Scientist: The surface this nanobody covers is an acidic loop and a neighbouring strand on a DUF3127 domain-containing protein from Bacteroidota.

The target is MEVTGKIAHILPTVEGQGKNGPWKKQQVVVEYGDKYPKMACFTLWGDLILEDEGLAGETVEVSFDLESRENNGRWFTDAKAWKFKVL

The starting nanobody is QVQLQESGGGLVQAGGSLRLSCAASERTKFLLAMGWFRQGPGKEREFAAAIILSNSGLYYADSVKGRFTISRDNDKNTVYLQMNSLKPDDTAVYYCAAADYVSGSSRTSPEDYDYWGQGTQVTVSS

The predicted pose of the binder on its target:
């Protein structure tokens, strides 16, 4: 799945230590749509992380998968980016 | 189109050093990855080093780890390959490569890169 839009927010990188070693993740919010734009929040992992804040406002194409997890009968969906391209 | 121009190749004695440069054209703010590949006589093009420009992540082929260092300038317009402790086996044409994207997997294949320089010859004599 792909979304094309402008980077609205580049949120701070979050780090931790997991079973398979250290990890880094980041949320990036993309504004897309025409007259009534929508916000989509993508999770970027590892090498996709954007630490160069000069990309805010750039038009991008995000390729992502939807991954959902259940917790006590509630379902939570993550938009996990696997490719990030500046247009 | 992004245009890449390599420089710094030449002839050097074994044990010596060279520094390669790759300058990207006026659209460098759209590049998210750059790397170096090399093709020796009678061999296929192989990965040497890469840098993820959006986060400074570094990758090296095992054959060059500890001897080669990839870096970039402060303005992020040029990447460098510092090659130390050169061996005759390092003789190759060195190509700069770039992509305007990153993906969540390999940086070591030519298919990961959209833009290529013309190459610069590095020759290491005994």
């Amino acid at each position: 799945m792909e979304v094309t839009g402008k980077i609205a927010h580049i949120l701070p990188t979050v780090e931790g230590q997991g079973k398979n070693g250290p990890w880094k993740k980041q949320q990036v919010v993309v504004e897309y749509g025409d007259k009534y734009p929508k916000m989509a929040c993508f999770t970027l992992w590892g090498d996709l992380i954007l630490e160069d804040e000069g990309l805010a406002g750039e038009t991008v194409e995000v390729s992502f998968d939807l991954e959902s997890r259940e917790n006590n009968g509630r379902w939570f969906t993550d938009a996990k980016a696997w490719k990030f391209k500046v247009l | 189109q992004v245009q890449l121009q390599e420089s710094g190749g030449g002839l050097v004695q074994a044990g010596g050093s060279l520094r390669l440069s790759c300058a990207a054209s006026e659209r460098t703010k759209f590049l998210l990855a750059m790397g170096w590949f090399r093709q020796g006589p009678g061999k296929e093009r192989e990965f040497a080093a890469a840098i993820i420009l959006s986060n400074s992540g570094l990758y090296y082929a095992d054959s060059v780890k500890g001897r080669f260092t990839i870096s970039r300038d402060n303005d992020k317009n040029t990447v460098y390959l510092q090659m130390n402790s050169l061996k005759p086996d390092d003789t190759a044409v060195y190509y700069c490569a770039a992509a305007d994207y990153v993906s969540g997997s390999s940086r070591t294949s030519p298919e990961d890169y959209d833009y290529w320089g013309q190459g610069t010859q590095v020759t290491v004599s005994s």

Numbering runs sequentially along each chain, with no antibody scheme. How do they meet?

Colleague: The binder's CDR3 pairs backbone to backbone with target W82, F84 and V86. CDR2 lies against the loop around target D47 to D52, and CDR1 reaches target E58, F84 and V86. All structures and binding outcomes here are computed from modelled interfaces, not measured.

Scientist: What does F30R+S103Y do? Binder F30 rests against target E58 and V86, and S103 against target K83.

Colleague: Predicted binding is about the same, so the starting design stays. R30 forms salt bridges with target D52 and E58 and a hydrogen bond to the G54 backbone, while Y103 adds contact with W82. These extra contacts bring no net gain.

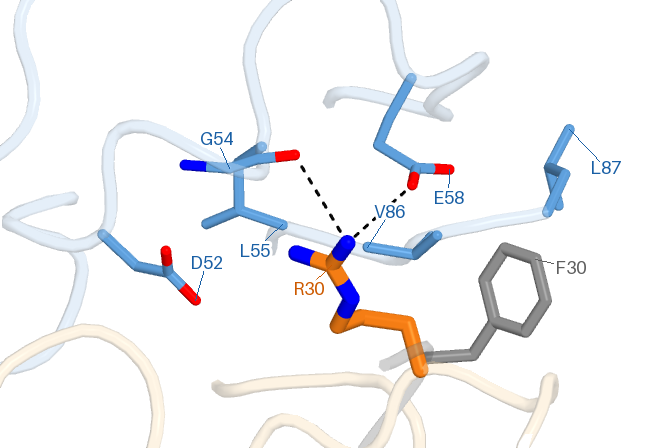
F30R near target D52, G54 and E58, with the old side chain gray, the new one orange and target residues blue. Here and below, any dashes link polar atoms that lie close in one sampled model; the text counts only contacts that most of the models share.

Scientist: And Y59E+S103M? Binder Y59 lies against target D47 and hydrogen-bonds to it, while S103 touches K83.

Colleague: Again the modelled interaction holds level, and neither mutation is kept. E59 has no steady contact, but M103 reaches target W82, and binder I52 and R107 engage D47. Those gains may offset the lost tyrosine.

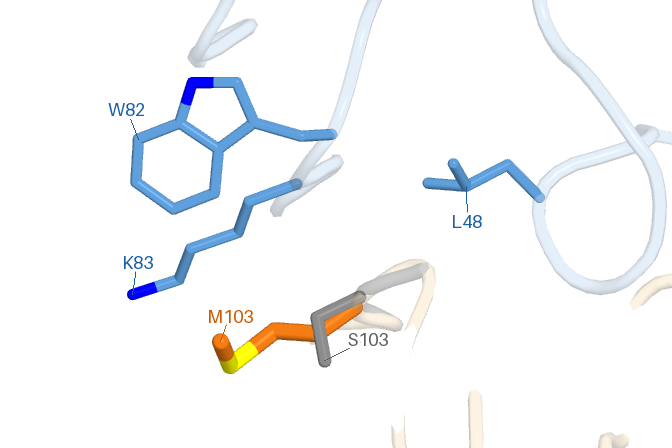
S103M with target L48, W82 and K83.

Scientist: How about L32S+S105Q? Binder L32 sits against target F84 and V86, and S105 has no consistent partner.

Colleague: This mutant is far less likely to bind, by the model, which cannot place it reliably. A small polar serine would plausibly cover that hydrophobic patch poorly, though Q105 could also contribute.

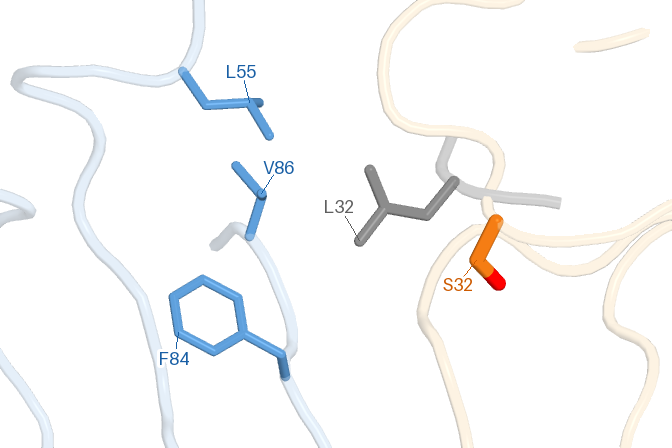
L32S with target L55, F84 and V86.

Scientist: Take S54T+G57N in CDR2. S54 makes backbone hydrogen bonds with target E51 and D52, and G57 has no regular contact.

Colleague: The modelled interface improves, making this the best design so far. T54 keeps those bonds, adds one to the target I49 backbone and touches L50 and E53. N57 hydrogen-bonds to target D47. Threonine's extra methyl and asparagine's neutral donor both seem suited to this loop, but their shares can't be separated.

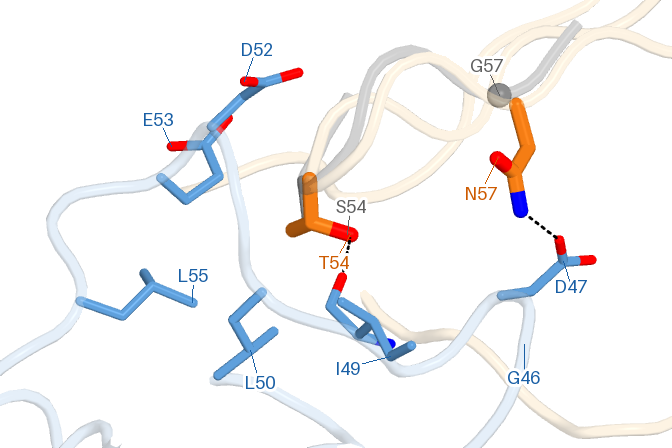
S54T+G57N with target D47, I49, L50, D52 and E53.

Scientist: From there, what about N55E+R107Y? Binder N55 hydrogen-bonds to the backbone of target G46, D47 and I49 and touches E51. R107 only grazes D47.

Colleague: Predicted binding is much weaker, with no dependable bound arrangement. Glutamate lacks asparagine's side-chain donor and brings negative charge to an acidic loop, while losing arginine removes a positive charge. Either could hurt.

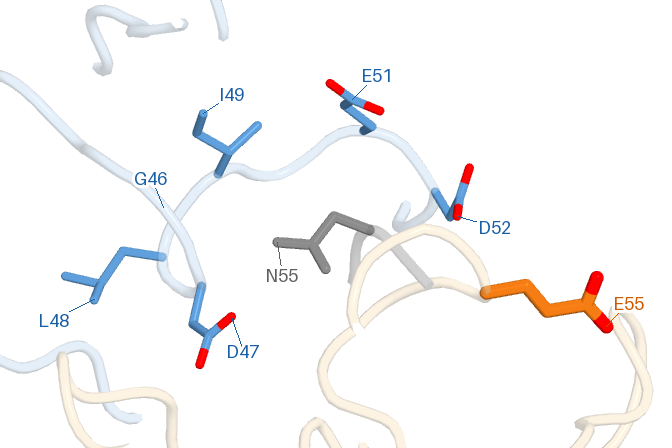
N55E, laid onto the earlier design's pose, with target G46, D47, I49 and E51.

Scientist: And F30N+D100W? Binder F30 now contacts target L55, E58 and V86, and D100 pairs with the V86 backbone.

Colleague: The modelled interaction gets weaker. N30 only brushes target V86 and L87, and W100 hardly meets K85 and V86. Losing both the phenylalanine's coverage and the backbone bond probably loosens this end of the site.

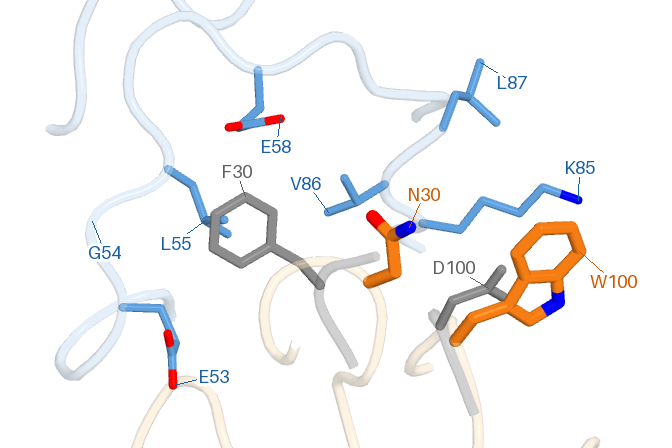
F30N+D100W with target L55, E58, K85, V86 and L87.

Scientist: What happens with T54V+Y101T? Binder T54 bonds to the backbone of target I49, E51 and D52 and touches L50 and E53. Y101 lies against target K83 and K85.

Colleague: The pair is predicted to weaken binding. V54, lacking a hydroxyl, loses the I49 bond, and binder S56 and R72 lose their links to target D52. T101 still touches both lysines, though with a smaller side chain. Either loss could be responsible.

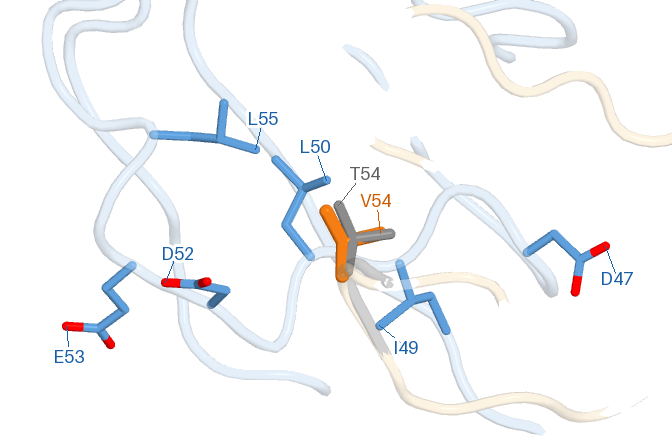
T54V with target I49, L50, D52 and E53.

Scientist: What about F30R alone, replacing the ring that meets target L55, E58 and V86?

Colleague: Predicted binding is essentially unchanged, so F30 stays. R30 makes salt bridges with target E53 and E58, bonds to the G54 backbone and still touches L55 and V86. Exposed salt bridges may only repay the cost of shedding water and losing the ring.

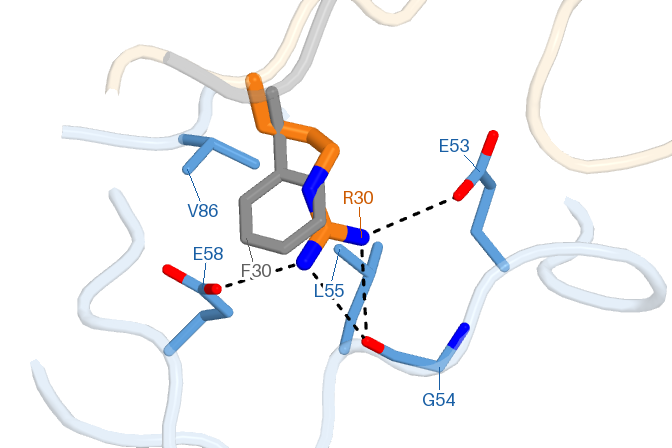
F30R with target E53, G54, L55, E58 and V86.

Scientist: And G104S? Binder G104 makes a backbone hydrogen bond with target W82.

Colleague: Predicted binding is stronger, and G104S joins the best design so far. Serine keeps that bond and adds side-chain contact with W82. It probably fills a little space and may restrain CDR3 more than glycine does.

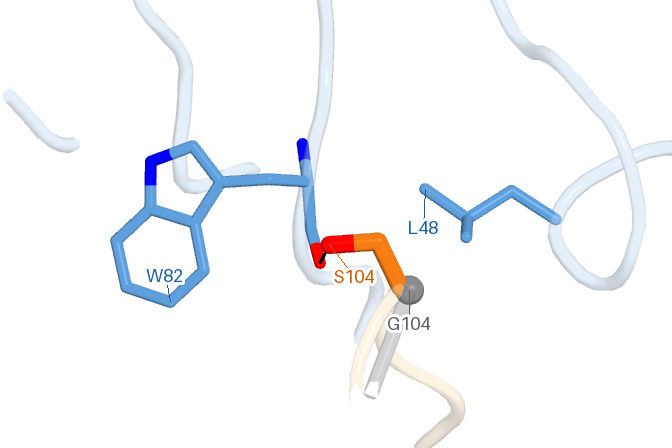
G104S with target L48 and W82.

Scientist: On that background, how does F30R+S103L fare? Binder F30 touches target V86, and S103 touches K83.

Colleague: The modelled interaction gets stronger, and both mutations are carried forward. R30 bonds to the target G54 backbone, touches L55 and takes over the E58 salt bridge from binder K29. L103 lies against target K83, perhaps covering its hydrocarbon stem. F30R alone was neutral earlier, which hints at leucine, but the background has changed, so neither is isolated.

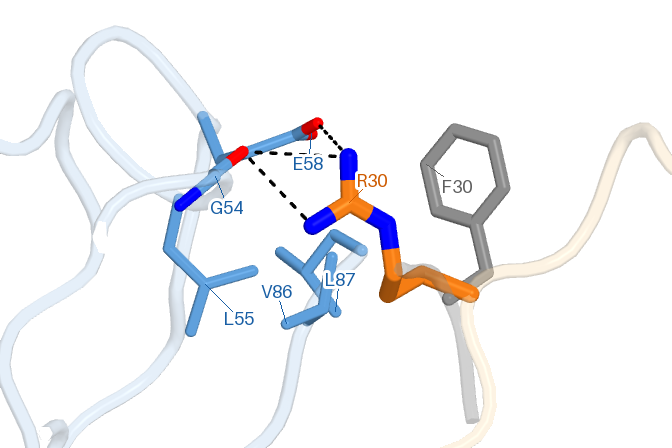
F30R with target G54, L55, E58 and V86.

Scientist: What about Y59R? The binder's tyrosine both leans on target D47 and hydrogen-bonds to it.

Colleague: The modelled interface deteriorates. R59 forms a salt bridge with D47, but binder R107 loses its own, and N55 loses its bond to target G46. The new arginine seems to displace an existing partner instead of adding one.

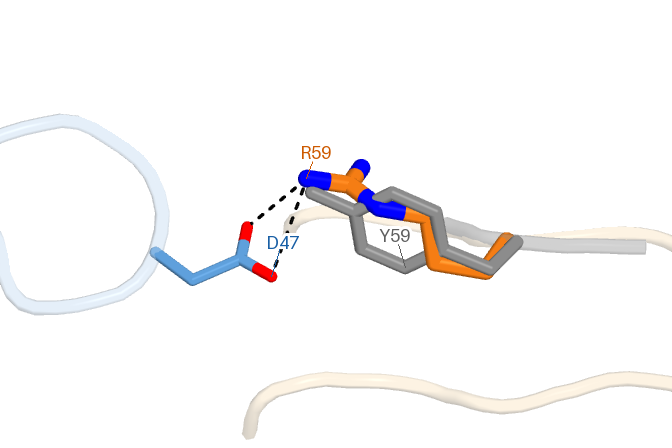
Y59R with target D47.

Scientist: And N57D, where the binder's asparagine hydrogen-bonds to target D47?

Colleague: That is predicted to weaken binding greatly. D57 puts a negative charge beside D47, and binder T54 loses its backbone bond to target D52. With the shape nearly unchanged, repulsion and the missing donor are the likely causes.

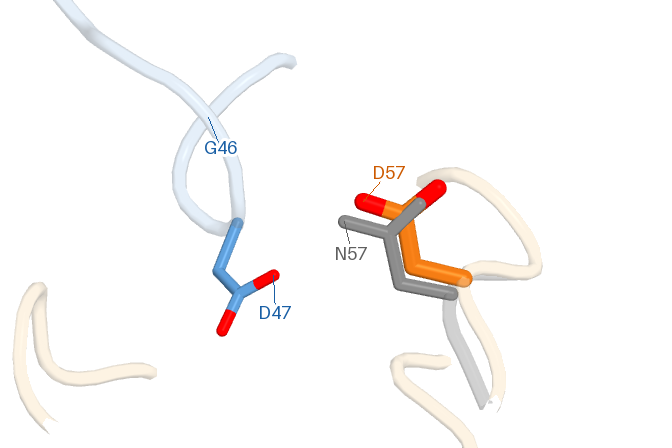
N57D with target G46 and D47.

Scientist: How about Y101H+V102T? Binder Y101 contacts target K83 and K85. V102 touches D47 and L48 and pairs with the F84 backbone.

Colleague: The modelled interaction gets much weaker. H101 still meets both lysines, and T102 even adds a hydrogen bond to the F84 backbone, but binder L32 loses F84 and I52 loses D47. A polar group may sit poorly between target L48 and F84, or the smaller ring at 101 may matter.

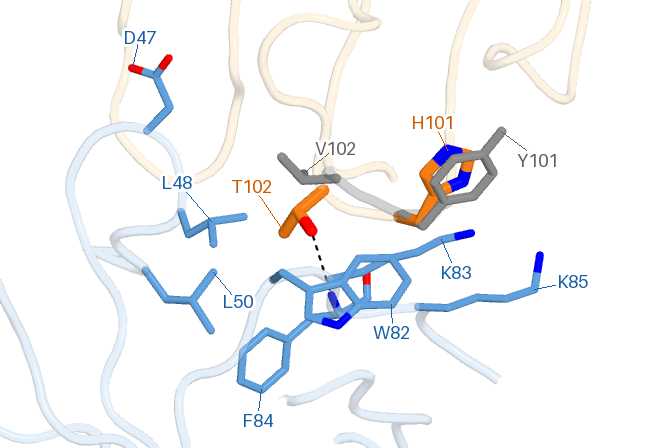
Y101H+V102T with target L48, K83, F84 and K85.

Scientist: And L53Q+S104A? Binder L53 just skims target D52. S104 touches L48 and W82, bonding to the W82 backbone through both its main chain and its side chain.

Colleague: This mutant is less likely to bind, by the model. Q53 remains peripheral, and A104 keeps the packing and main-chain bond but loses the hydroxyl's bond. That is a plausible cause, although binder N55 also loses contact with target E51.

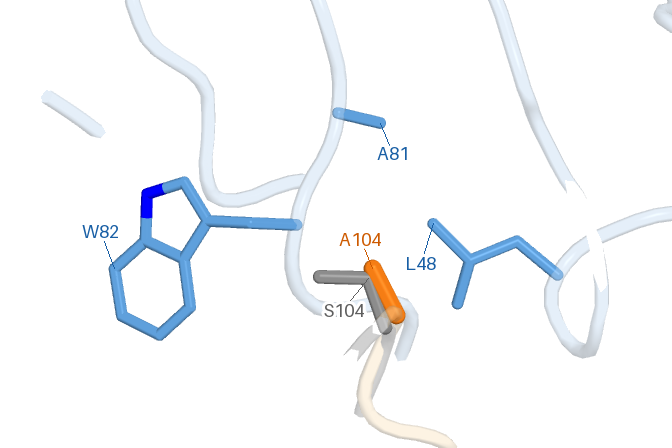
S104A with target L48, A81 and W82.

Scientist: What does N57D+D100Y do? Binder N57 bonds to target D47, while D100 touches K85 and pairs with the V86 backbone.

Colleague: Predicted binding is far weaker. Y100 retains the old contacts, but D57 again faces a like charge, and binder I52, T54 and N55 each lose a contact with the loop. N57D alone caused a large drop, so this says little about Y100.

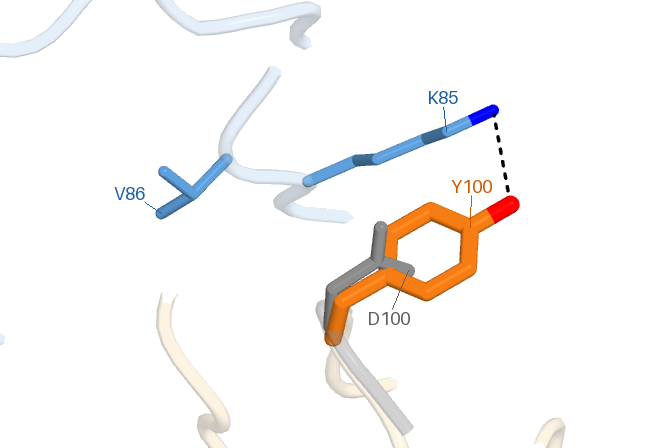
D100Y with target K85 and V86.

Scientist: And Y59I+V102I? Binder Y59 bonds to target D47, and V102 meets D47, L48 and the F84 backbone.

Colleague: The modelled interface deteriorates sharply. I59 scarcely reaches D47, and binder R107 loses its salt bridge there. I102 keeps L48 and the backbone bond and touches F84, but leaves D47. The larger side chain may shift a snug fit, though the two effects are entangled.

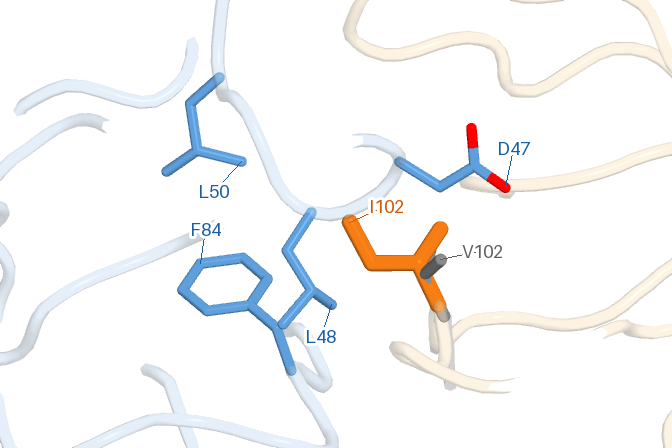
V102I with target D47, L48, L50 and F84.

Scientist: What about Y59F+S104L? Binder Y59 hydrogen-bonds to target D47, and S104 to the W82 backbone, while also touching L48.

Colleague: Predicted binding is weaker. F59 still rests against D47, and L104 extends to target W45, but both side-chain hydrogen bonds are gone. Added hydrophobic contact apparently doesn't make up for the two hydroxyls.

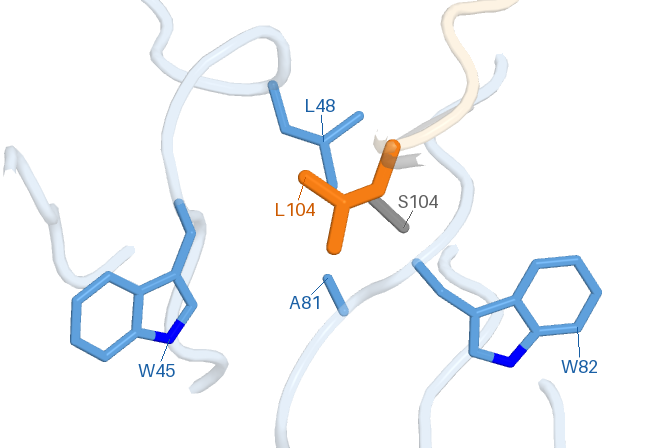
S104L with target W45, L48, A81 and W82.

Scientist: Which design comes out best overall?

Colleague: The one carrying F30R+S54T+G57N+S103L+G104S, whose predicted binding is much stronger than the starting design's and whose interface is modelled with confidence.

Its sequence is QVQLQESGGGLVQAGGSLRLSCAASERTKRLLAMGWFRQGPGKEREFAAAIILTNSNLYYADSVKGRFTISRDNDKNTVYLQMNSLKPDDTAVYYCAAADYVLSSSRTSPEDYDYWGQGTQVTVSS

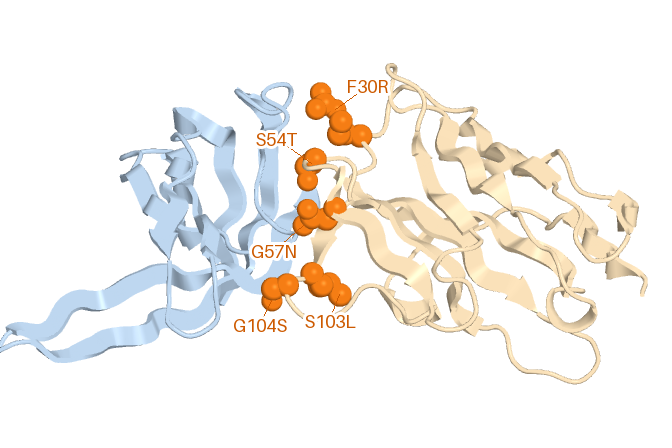
The final complex, with the target pale blue, the binder pale orange and side chains that differ from the start as orange spheres.

Scientist: So what does this target want from a binder?

Colleague: Along the strand, the predictions favor backbone pairing from binder positions 100, 102 and 104 to target V86, F84 and W82. They favor a compact valine at 102, a small serine at 104, tyrosine at 101 against the target's lysines, and leucine at 32 over F84 and V86. R30 by target E58 and L103 by K83 help as a pair.

At the acidic loop, they favor neutral hydrogen-bond donors: binder T54 and N55 against the target backbone, and N57 and Y59 at D47, with R107 supplying a salt bridge. Y59 looks useful, though one mutant did without it at no net cost.

They argue against negative charge at binder 57, and probably at 55, and against arginine at 59. Removing the hydroxyls at 54 and 104 or altering 32, 101 and 102 also looks unfavorable, but that evidence comes from paired mutations. Extra salt bridges or bulk alone don't reliably strengthen predicted binding.